The target is a DUF1214 domain-containing protein from Actinomycetes.

Target sequence: MRHTIEVYVDPGIRIDNGWLVDPNIGVYGDDYLRRASTAAKGLGANRPESAAYPTLFAAADDDGIPTRYRLTFAPGQAPPVDAFWSVTAYDGDGFLVPNDAEIYSVGHRIPVPPAPDGSLVLVIQHADPGPGVPAGSWLPIPDRGTFSLTLRLYAPRTEVLDGSWHPPPLVPVP

Starting minibinder sequence: SDAIDAAVRELLEYARRLAQNFREGRPGFTRLEVLFALREADDVIALLAPGPRRSELERYVREQREEILASPR

Predicted complex (target, then binder):
Amino acid sequence: MRHTIEVYVDPGIRIDNGWLVDPNIGVYGDDYLRRASTAAKGLGANRPESAAYPTLFAAADDDGIPTRYRLTFAPGQAPPVDAFWSVTAYDGDGFLVPNDAEIYSVGHRIPVPPAPDGSLVLVIQHADPGPGVPAGSWLPIPDRGTFSLTLRLYAPRTEVLDGSWHPPPLVPVP
Amino acid sequence: SDAIDAAVRELLEYARRLAQNFREGRPGFTRLEVLFALREADDVIALLAPGPRRSELERYVREQREEILASPR
Repeated sequence: MRHTIEVYVDPGIRIDNGWLVDPNIGVYGDDYLRRASTAAKGLGANRPESAAYPTLFAAADDDGIPTRYRLTFAPGQAPPVDAFWSVTAYDGDGFLVPNDAEIYSVGHRIPVPPAPDGSLVLVIQHADPGPGVPAGSWLPIPDRGTFSLTLRLYAPRTEVLDGSWHPPPLVPVP
Repeated sequence: SDAIDAAVRELLEYARRLAQNFREGRPGFTRLEVLFALREADDVIALLAPGPRRSELERYVREQREEILASPR
């Protein structure tokens, strides 16, 4: 937390809809892996054609009231990859978020069913949203503090690599 | 494909580094993170064509998982 007031963004790091995108993530120390676990997952970014790991940091609560978020891929805007994509959640210390459902990532093992308009909607919140939300679309986050999301893109296609595809913003829901 | 092969190598290298740090007791490296990385490696390995290479990689991941589960930590 010692750098919570203002975080200097390296000039080589691009911000895209709130996601930190670093095309040159290279060699990391062990402390870097722990402190920036989502950015550290970019160890595979040495070969941008093999993997990319856009990372987003957000607040899990507003004055102690857990915030609910949606991450919406517009129709036709699912991440363009040849292998698979997923979104993984981490707590403010860079650990996976323990939860009774044992859900640590969404987007791959159980496909997210499209909404009627063709969009893919990820439900990102602490509380189980209940049976009205499709299986595979809920990603639990902490009920307080800071959390991060890593968008894992394996075998990303040209649109990811040249920046013409954009990850969607994380949007709070009242 | 070459992109999928590269993704497999990257995930295995990543999982190996996490496992090493976990076994060495470094703060911030837990059993859960290692097991999750190995699971993701399995997912990409499953996209490779059937054959000796895929079988060898599947065996490697299975052995790593067993070692991590058996770790006294």

All structures and binding outcomes described here come from computation, and none has been measured.

## Design 1: Arg39Gln

The starting sequence is the first baseline. Arg39, on the binder's second helix, lies against the target's Arg109, bringing two positive charges together. Substituting glutamine leaves predicted affinity about the same. Gln39 still touches Arg109, so removing the repulsion alone seems to offer little. The baseline keeps arginine.

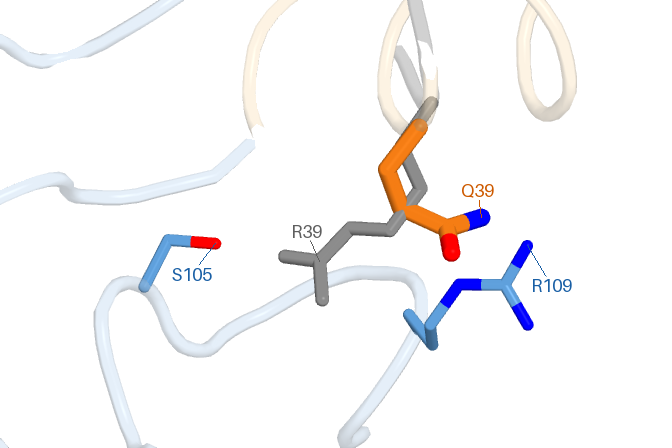
Arg39Gln, with the old side chain in gray, the new one in orange, and the target's Ser105 and Arg109 in blue. Throughout, dashed lines are the polar contacts of just the one model drawn; the discussion ignores those that don't recur across predictions.

## Design 2: Ala6Thr

Ala6, on the binder's first helix, only grazes the target's Arg47 and Ser50. Threonine here is expected to make little difference and is not adopted. It rests more fully against Ser50, but that contact is probably too minor to matter.

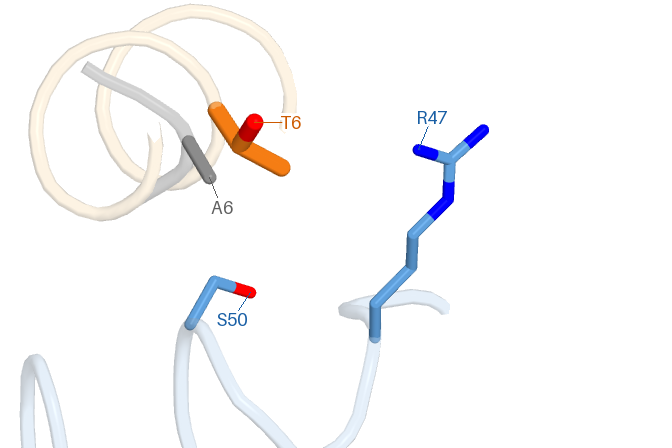
Ala6Thr beside the target's Arg47 and Ser50.

## Design 3: Arg39Tyr

Tyrosine replaces the binder's Arg39, next to the target's Arg109. Predicted affinity decreases, and the baseline stands. Tyr39 contacts Arg109 and makes a backbone hydrogen bond with it, while the binder's Glu10 and Arg17 gain hydrogen bonds to the target's Tyr53 and Gly42 backbone, respectively. These gains do not explain the decline; the bulky ring may simply fit poorly.

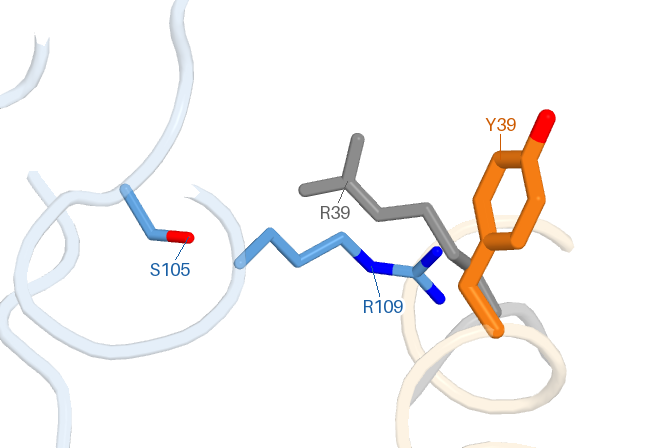
Arg39Tyr with the target's Ser105 and Arg109.

## Design 4: Glu40Val

Glu40, on the binder's second helix, forms a salt bridge with the target's Arg152 and a hydrogen bond with its Tyr154. Changing it to valine is expected to hurt badly, so glutamate stays. The variant has no reliable modelled placement on the target. Short and nonpolar, valine can make neither interaction, which suggests that the carboxylate anchors the binder.

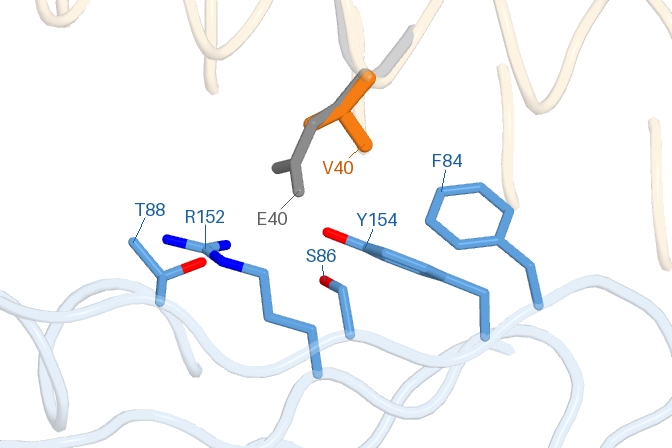
Glu40Val laid onto the baseline's pose, near the target's Phe84, Arg152 and Tyr154.

## Design 5: Leu11Asn

The binder's Leu11, on the first helix, rests against the target's Tyr154. With asparagine in its place, predicted affinity increases, and this design becomes the baseline. Asn11 only brushes the target's Leu43, Tyr53 and Tyr154, so no new bond accounts for the gain. Perhaps a smaller, polar side chain is easier to accommodate here.

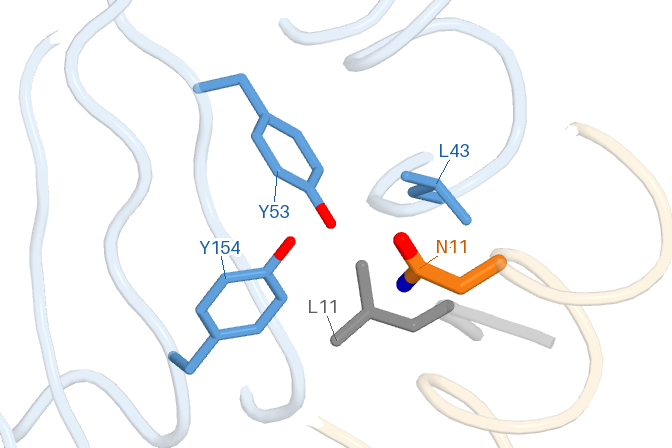
Leu11Asn near the target's Leu43, Tyr53 and Tyr154.

## Design 6: Arg39Gln

In the new baseline, the binder's Arg39 hydrogen-bonds to the target's Ser105 and still abuts its Arg109. Glutamine, now tried alongside Asn11, produces no appreciable change in predicted affinity and is set aside. It keeps the Arg109 contact but loses both the repulsion and the hydrogen bond, effects that may cancel.

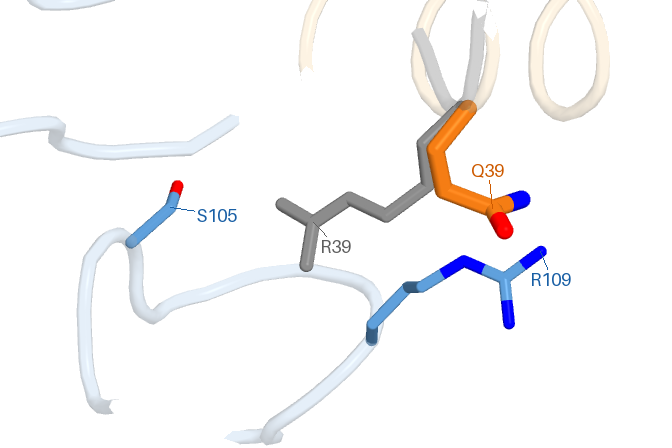
Arg39Gln shown with the target's Ser105 and Arg109.

## Design 7: Leu48Met

Leu48 sits in a binder loop and has no lasting contact with the target. Methionine is expected neither to help nor to hurt. It also fails to engage the target, which probably explains the indifference. Leucine remains.

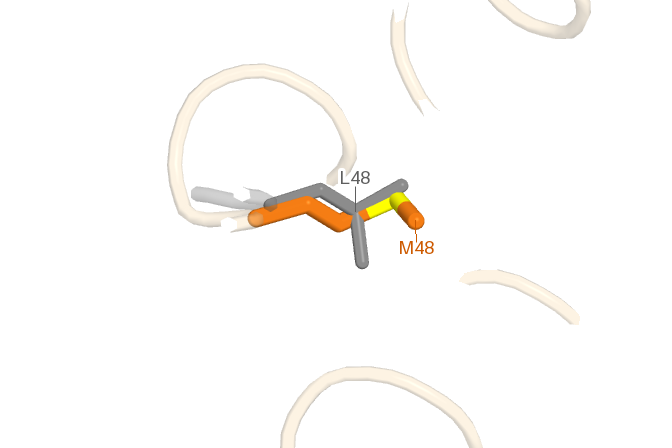
Leu48Met, with no target residue close enough to be drawn.

## Design 8: Asp43Glu

Asp43, on the binder's second helix, nestles against the target's Phe84, His108 and Arg109, forming a salt bridge with the arginine. Lengthening it to glutamate decreases predicted affinity, so aspartate is retained. Glu43 keeps only the His108 contact. The binder's Glu10 gains a hydrogen bond to the target's Ser50, and Tyr14 meets the target's Leu43, apparently without compensating. Since the charge is unchanged, the extra methylene likely puts the carboxylate out of position.

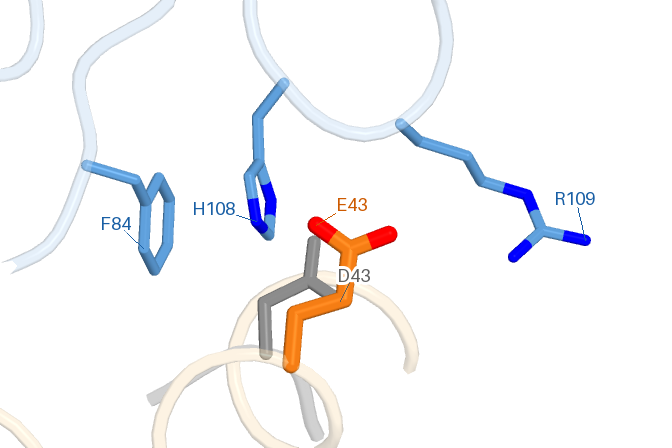
Asp43Glu among the target's Phe84, His108 and Arg109.

## Design 9: Leu32Gln

The binder's Leu32, early in the second helix, lies on the target's Leu96 and Tyr104. Predicted affinity holds roughly steady with glutamine, and the baseline is unchanged. The binder shifts, bringing Gln32 against the target's Glu102. Its Tyr14 and Arg17 gain hydrogen bonds to the target's Leu96 backbone and Tyr32, respectively. Meanwhile, the binder's Glu33 loses its bond to that backbone, and Phe36 leaves the target's Thr88. Gains and losses may balance.

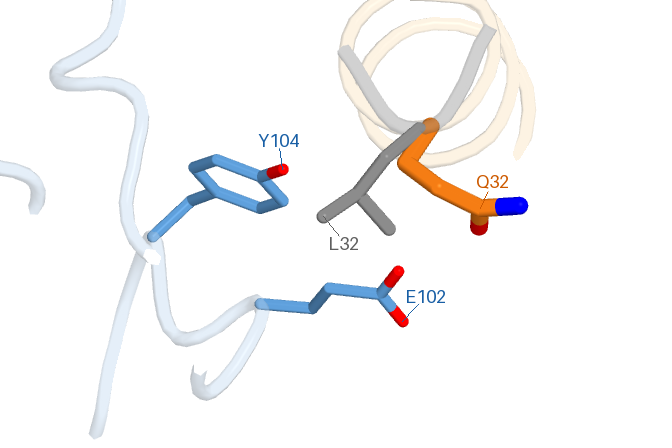
Leu32Gln near the target's Glu102 and Tyr104, with the old binder laid onto the new pose.

## Design 10: Gly28Tyr

Gly28, in the loop between the binder's first two helices, just reaches the target's Phe95. A substitution to tyrosine is expected to hurt and is not kept. Tyr28 does settle against Phe95, so the cost probably lies elsewhere. Glycine allows backbone angles that other residues disfavor, and this loop may need them.

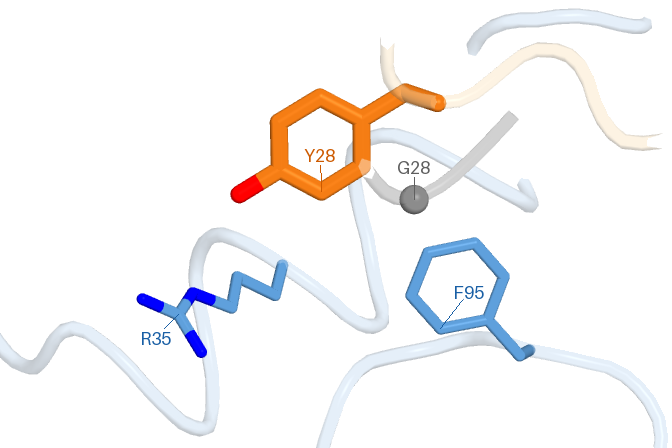
Gly28Tyr with the target's Arg35 and Phe95.

## Design 11: Leu32Ala

Alanine trims back the binder's Leu32, which touches the target's Leu96 and Tyr104. The effect on predicted affinity is negligible, and leucine stays. The binder repositions, with Ala32 against the target's Glu102. Binder residues Phe29, Glu33 and Leu47 pick up contacts with the target's Phe95, Tyr104 and Tyr154, respectively, although Glu33 loses its hydrogen bond to the Leu96 backbone. As with glutamine, rearrangement seems to absorb the change.

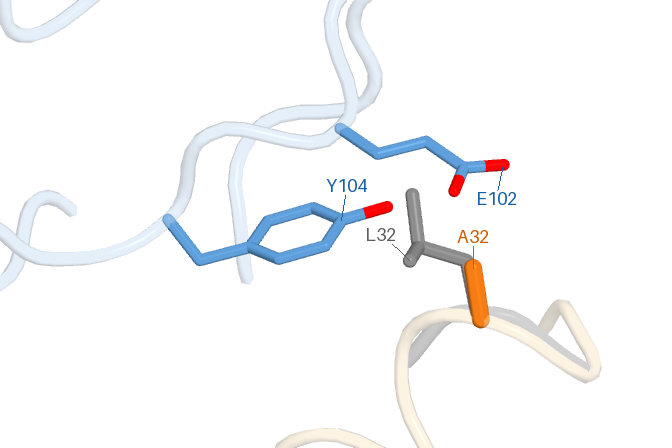
Leu32Ala by the target's Glu102 and Tyr104, with the old binder superimposed on the new pose.

## Design 12: Glu10Ile

Glu10, on the binder's first helix, makes only glancing contact with the target's Leu43 and Gly44. When it becomes isoleucine, predicted affinity decreases sharply, and the substitution is dropped. No dependable bound arrangement emerges. Glutamate's sparse contacts cannot explain such a loss; its charge, or its compatibility with water and a helical backbone, may matter.

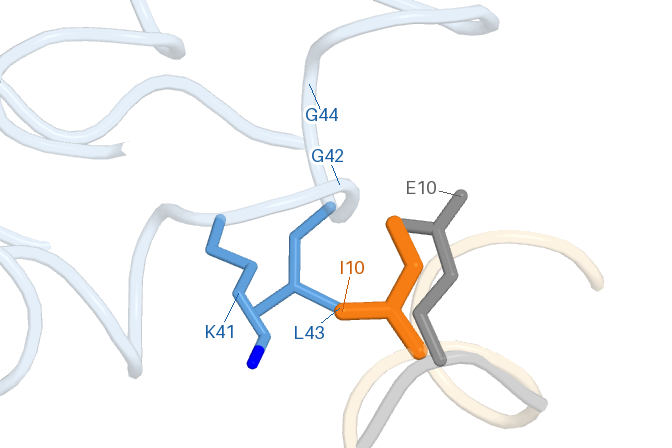
Glu10Ile laid onto the baseline's pose, near the target's Lys41, Gly42, Leu43 and Gly44.

## Design 13: Phe36Asp

From the binder's second helix, Phe36 presses against the target's Thr88, Leu96, Tyr104 and Ser105. Aspartate here is expected to hurt, so the ring stays. Asp36 reaches only Leu96, though the binder's Glu40 gains packing against the target's Tyr154. A small, charged group probably leaves this partly nonpolar patch underfilled.

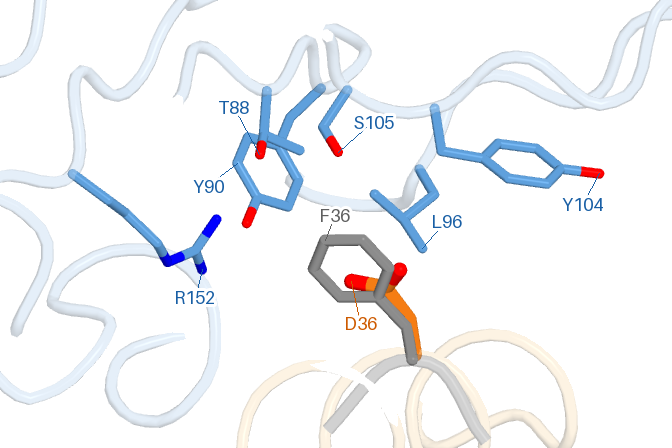
Phe36Asp amid target residues including Thr88, Leu96, Tyr104 and Ser105.

## Design 14: Phe36Tyr

Tyrosine adds a hydroxyl to the binder's Phe36, among those same four target residues. Predicted affinity decreases, and phenylalanine is retained. Tyr36 preserves all four contacts and hydrogen-bonds to the target's Thr88 and Ser105, while the binder's Tyr14 meets the target's Leu43. The contacts leave the loss unexplained. Stripping water from the hydroxyl may cost more than its new bonds return.

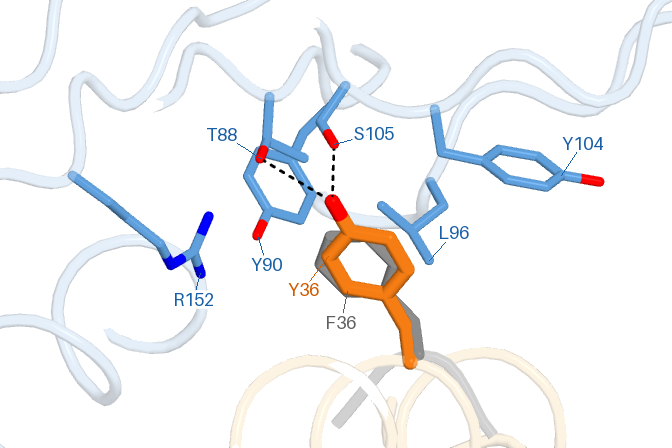
Phe36Tyr amid target residues including Thr88, Leu96, Tyr104 and Ser105.

## Design 15: Glu10Leu

Leucine replaces the binder's Glu10, which skims the target's Leu43 and Gly44. The result is a large decrease in predicted affinity, and the baseline stands. The complex cannot be modelled with confidence. Because leucine suits helices well, lost charge or polarity is a likelier cause than helix disruption for both this and the isoleucine result.

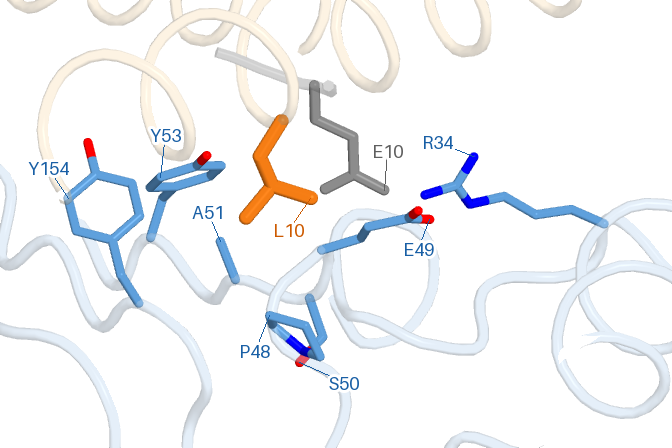
Glu10Leu with target residues including Arg34, Glu49, Ser50 and Tyr53.

## Design 16: Arg39Asp

Aspartate reverses the charge of the binder's Arg39, which hydrogen-bonds to the target's Ser105 and lies against its Arg109. This substitution is expected to help and joins Asn11 in the baseline. Asp39 forms a salt bridge and a backbone hydrogen bond with Arg109. Elsewhere, the binder's Arg9 no longer sits close to the target's like-charged Arg47. Since neither glutamine nor tyrosine brings a gain, the benefit likely comes from attracting Arg109, beyond merely ending the repulsion.

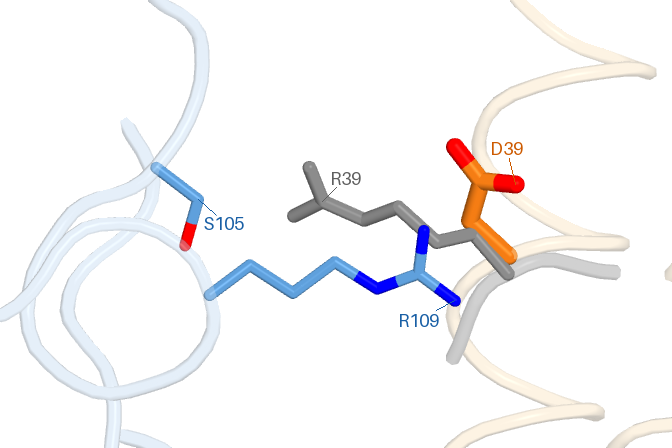
Arg39Asp beside the target's Ser105 and Arg109.

## Design 17: Tyr14Asn

In this baseline, Tyr14 on the binder's first helix leans on the target's Arg34. Replacing it with asparagine increases predicted affinity, and the substitution is carried forward. The binder shifts, with Asn14 touching the target's Val27 and hydrogen-bonding to the backbone of its Gly29. The compact amide may let the helix fit better against this target loop.

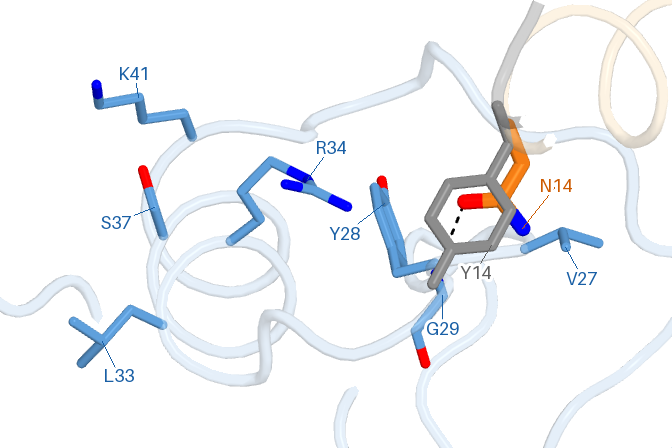
Tyr14Asn with target residues including Val27, Gly29 and Arg34.

## Design 18: Glu10Val

The binder's Glu10 now lightly contacts the target's Val27, Arg47 and Tyr53. Valine in its place is expected to hurt, so glutamate remains. Val10 only grazes Tyr53, and the binder's Asn11 gains a hydrogen bond to the target's Tyr154. A third nonpolar replacement faring poorly supports the inference that this position needs charge or polarity.

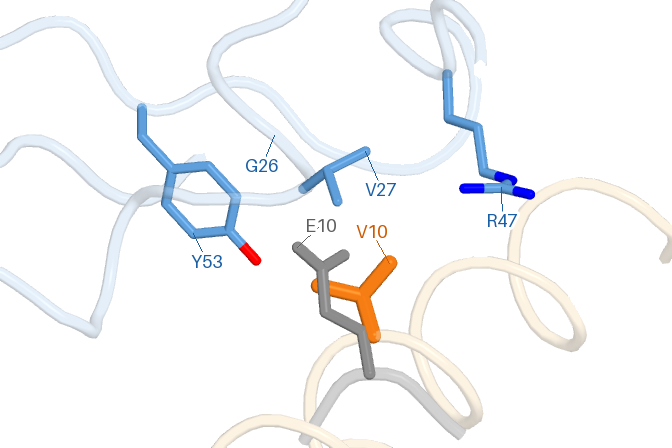
Glu10Val near the target's Gly26, Val27, Arg47 and Tyr53.

## What the predictions favor

The best design overall is Design 17, which combines Leu11Asn, Tyr14Asn and Arg39Asp. Its predicted affinity is far above that of the starting binder, and its interface is modelled with confidence.

Final sequence: SDAIDAAVRENLENARRLAQNFREGRPGFTRLEVLFALDEADDVIALLAPGPRRSELERYVREQREEILASPR

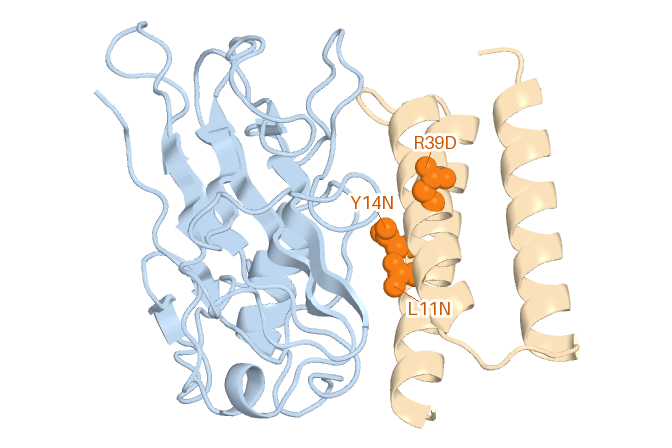
The final complex, with the target in pale blue, the binder in pale orange, and the side chains that differ from the start as orange spheres.

The predictions favor a binder whose second helix carries most of the interface, presenting acidic side chains to the target's arginines. Glu40 pairs with the target's Arg152, while Asp39 and Asp43 pair with its Arg109. Nearby, the binder's Phe36 covers the target's Thr88, Leu96, Tyr104 and Ser105, and is preferred over both aspartate and tyrosine. Binder residues Phe29, Glu33, Val44 and Leu47 also contact the target, but their preferences are untested. Positions 6, 32 and 48 tolerate the substitutions tried.

On the binder's first helix, the predictions favor polar side chains: asparagine at 11 and 14, and glutamate at 10 despite its faint contacts. They argue against nonpolar residues at 10, valine at 40, a longer acid at 43, and tyrosine at 28, 36 or 39, even where it adds contacts.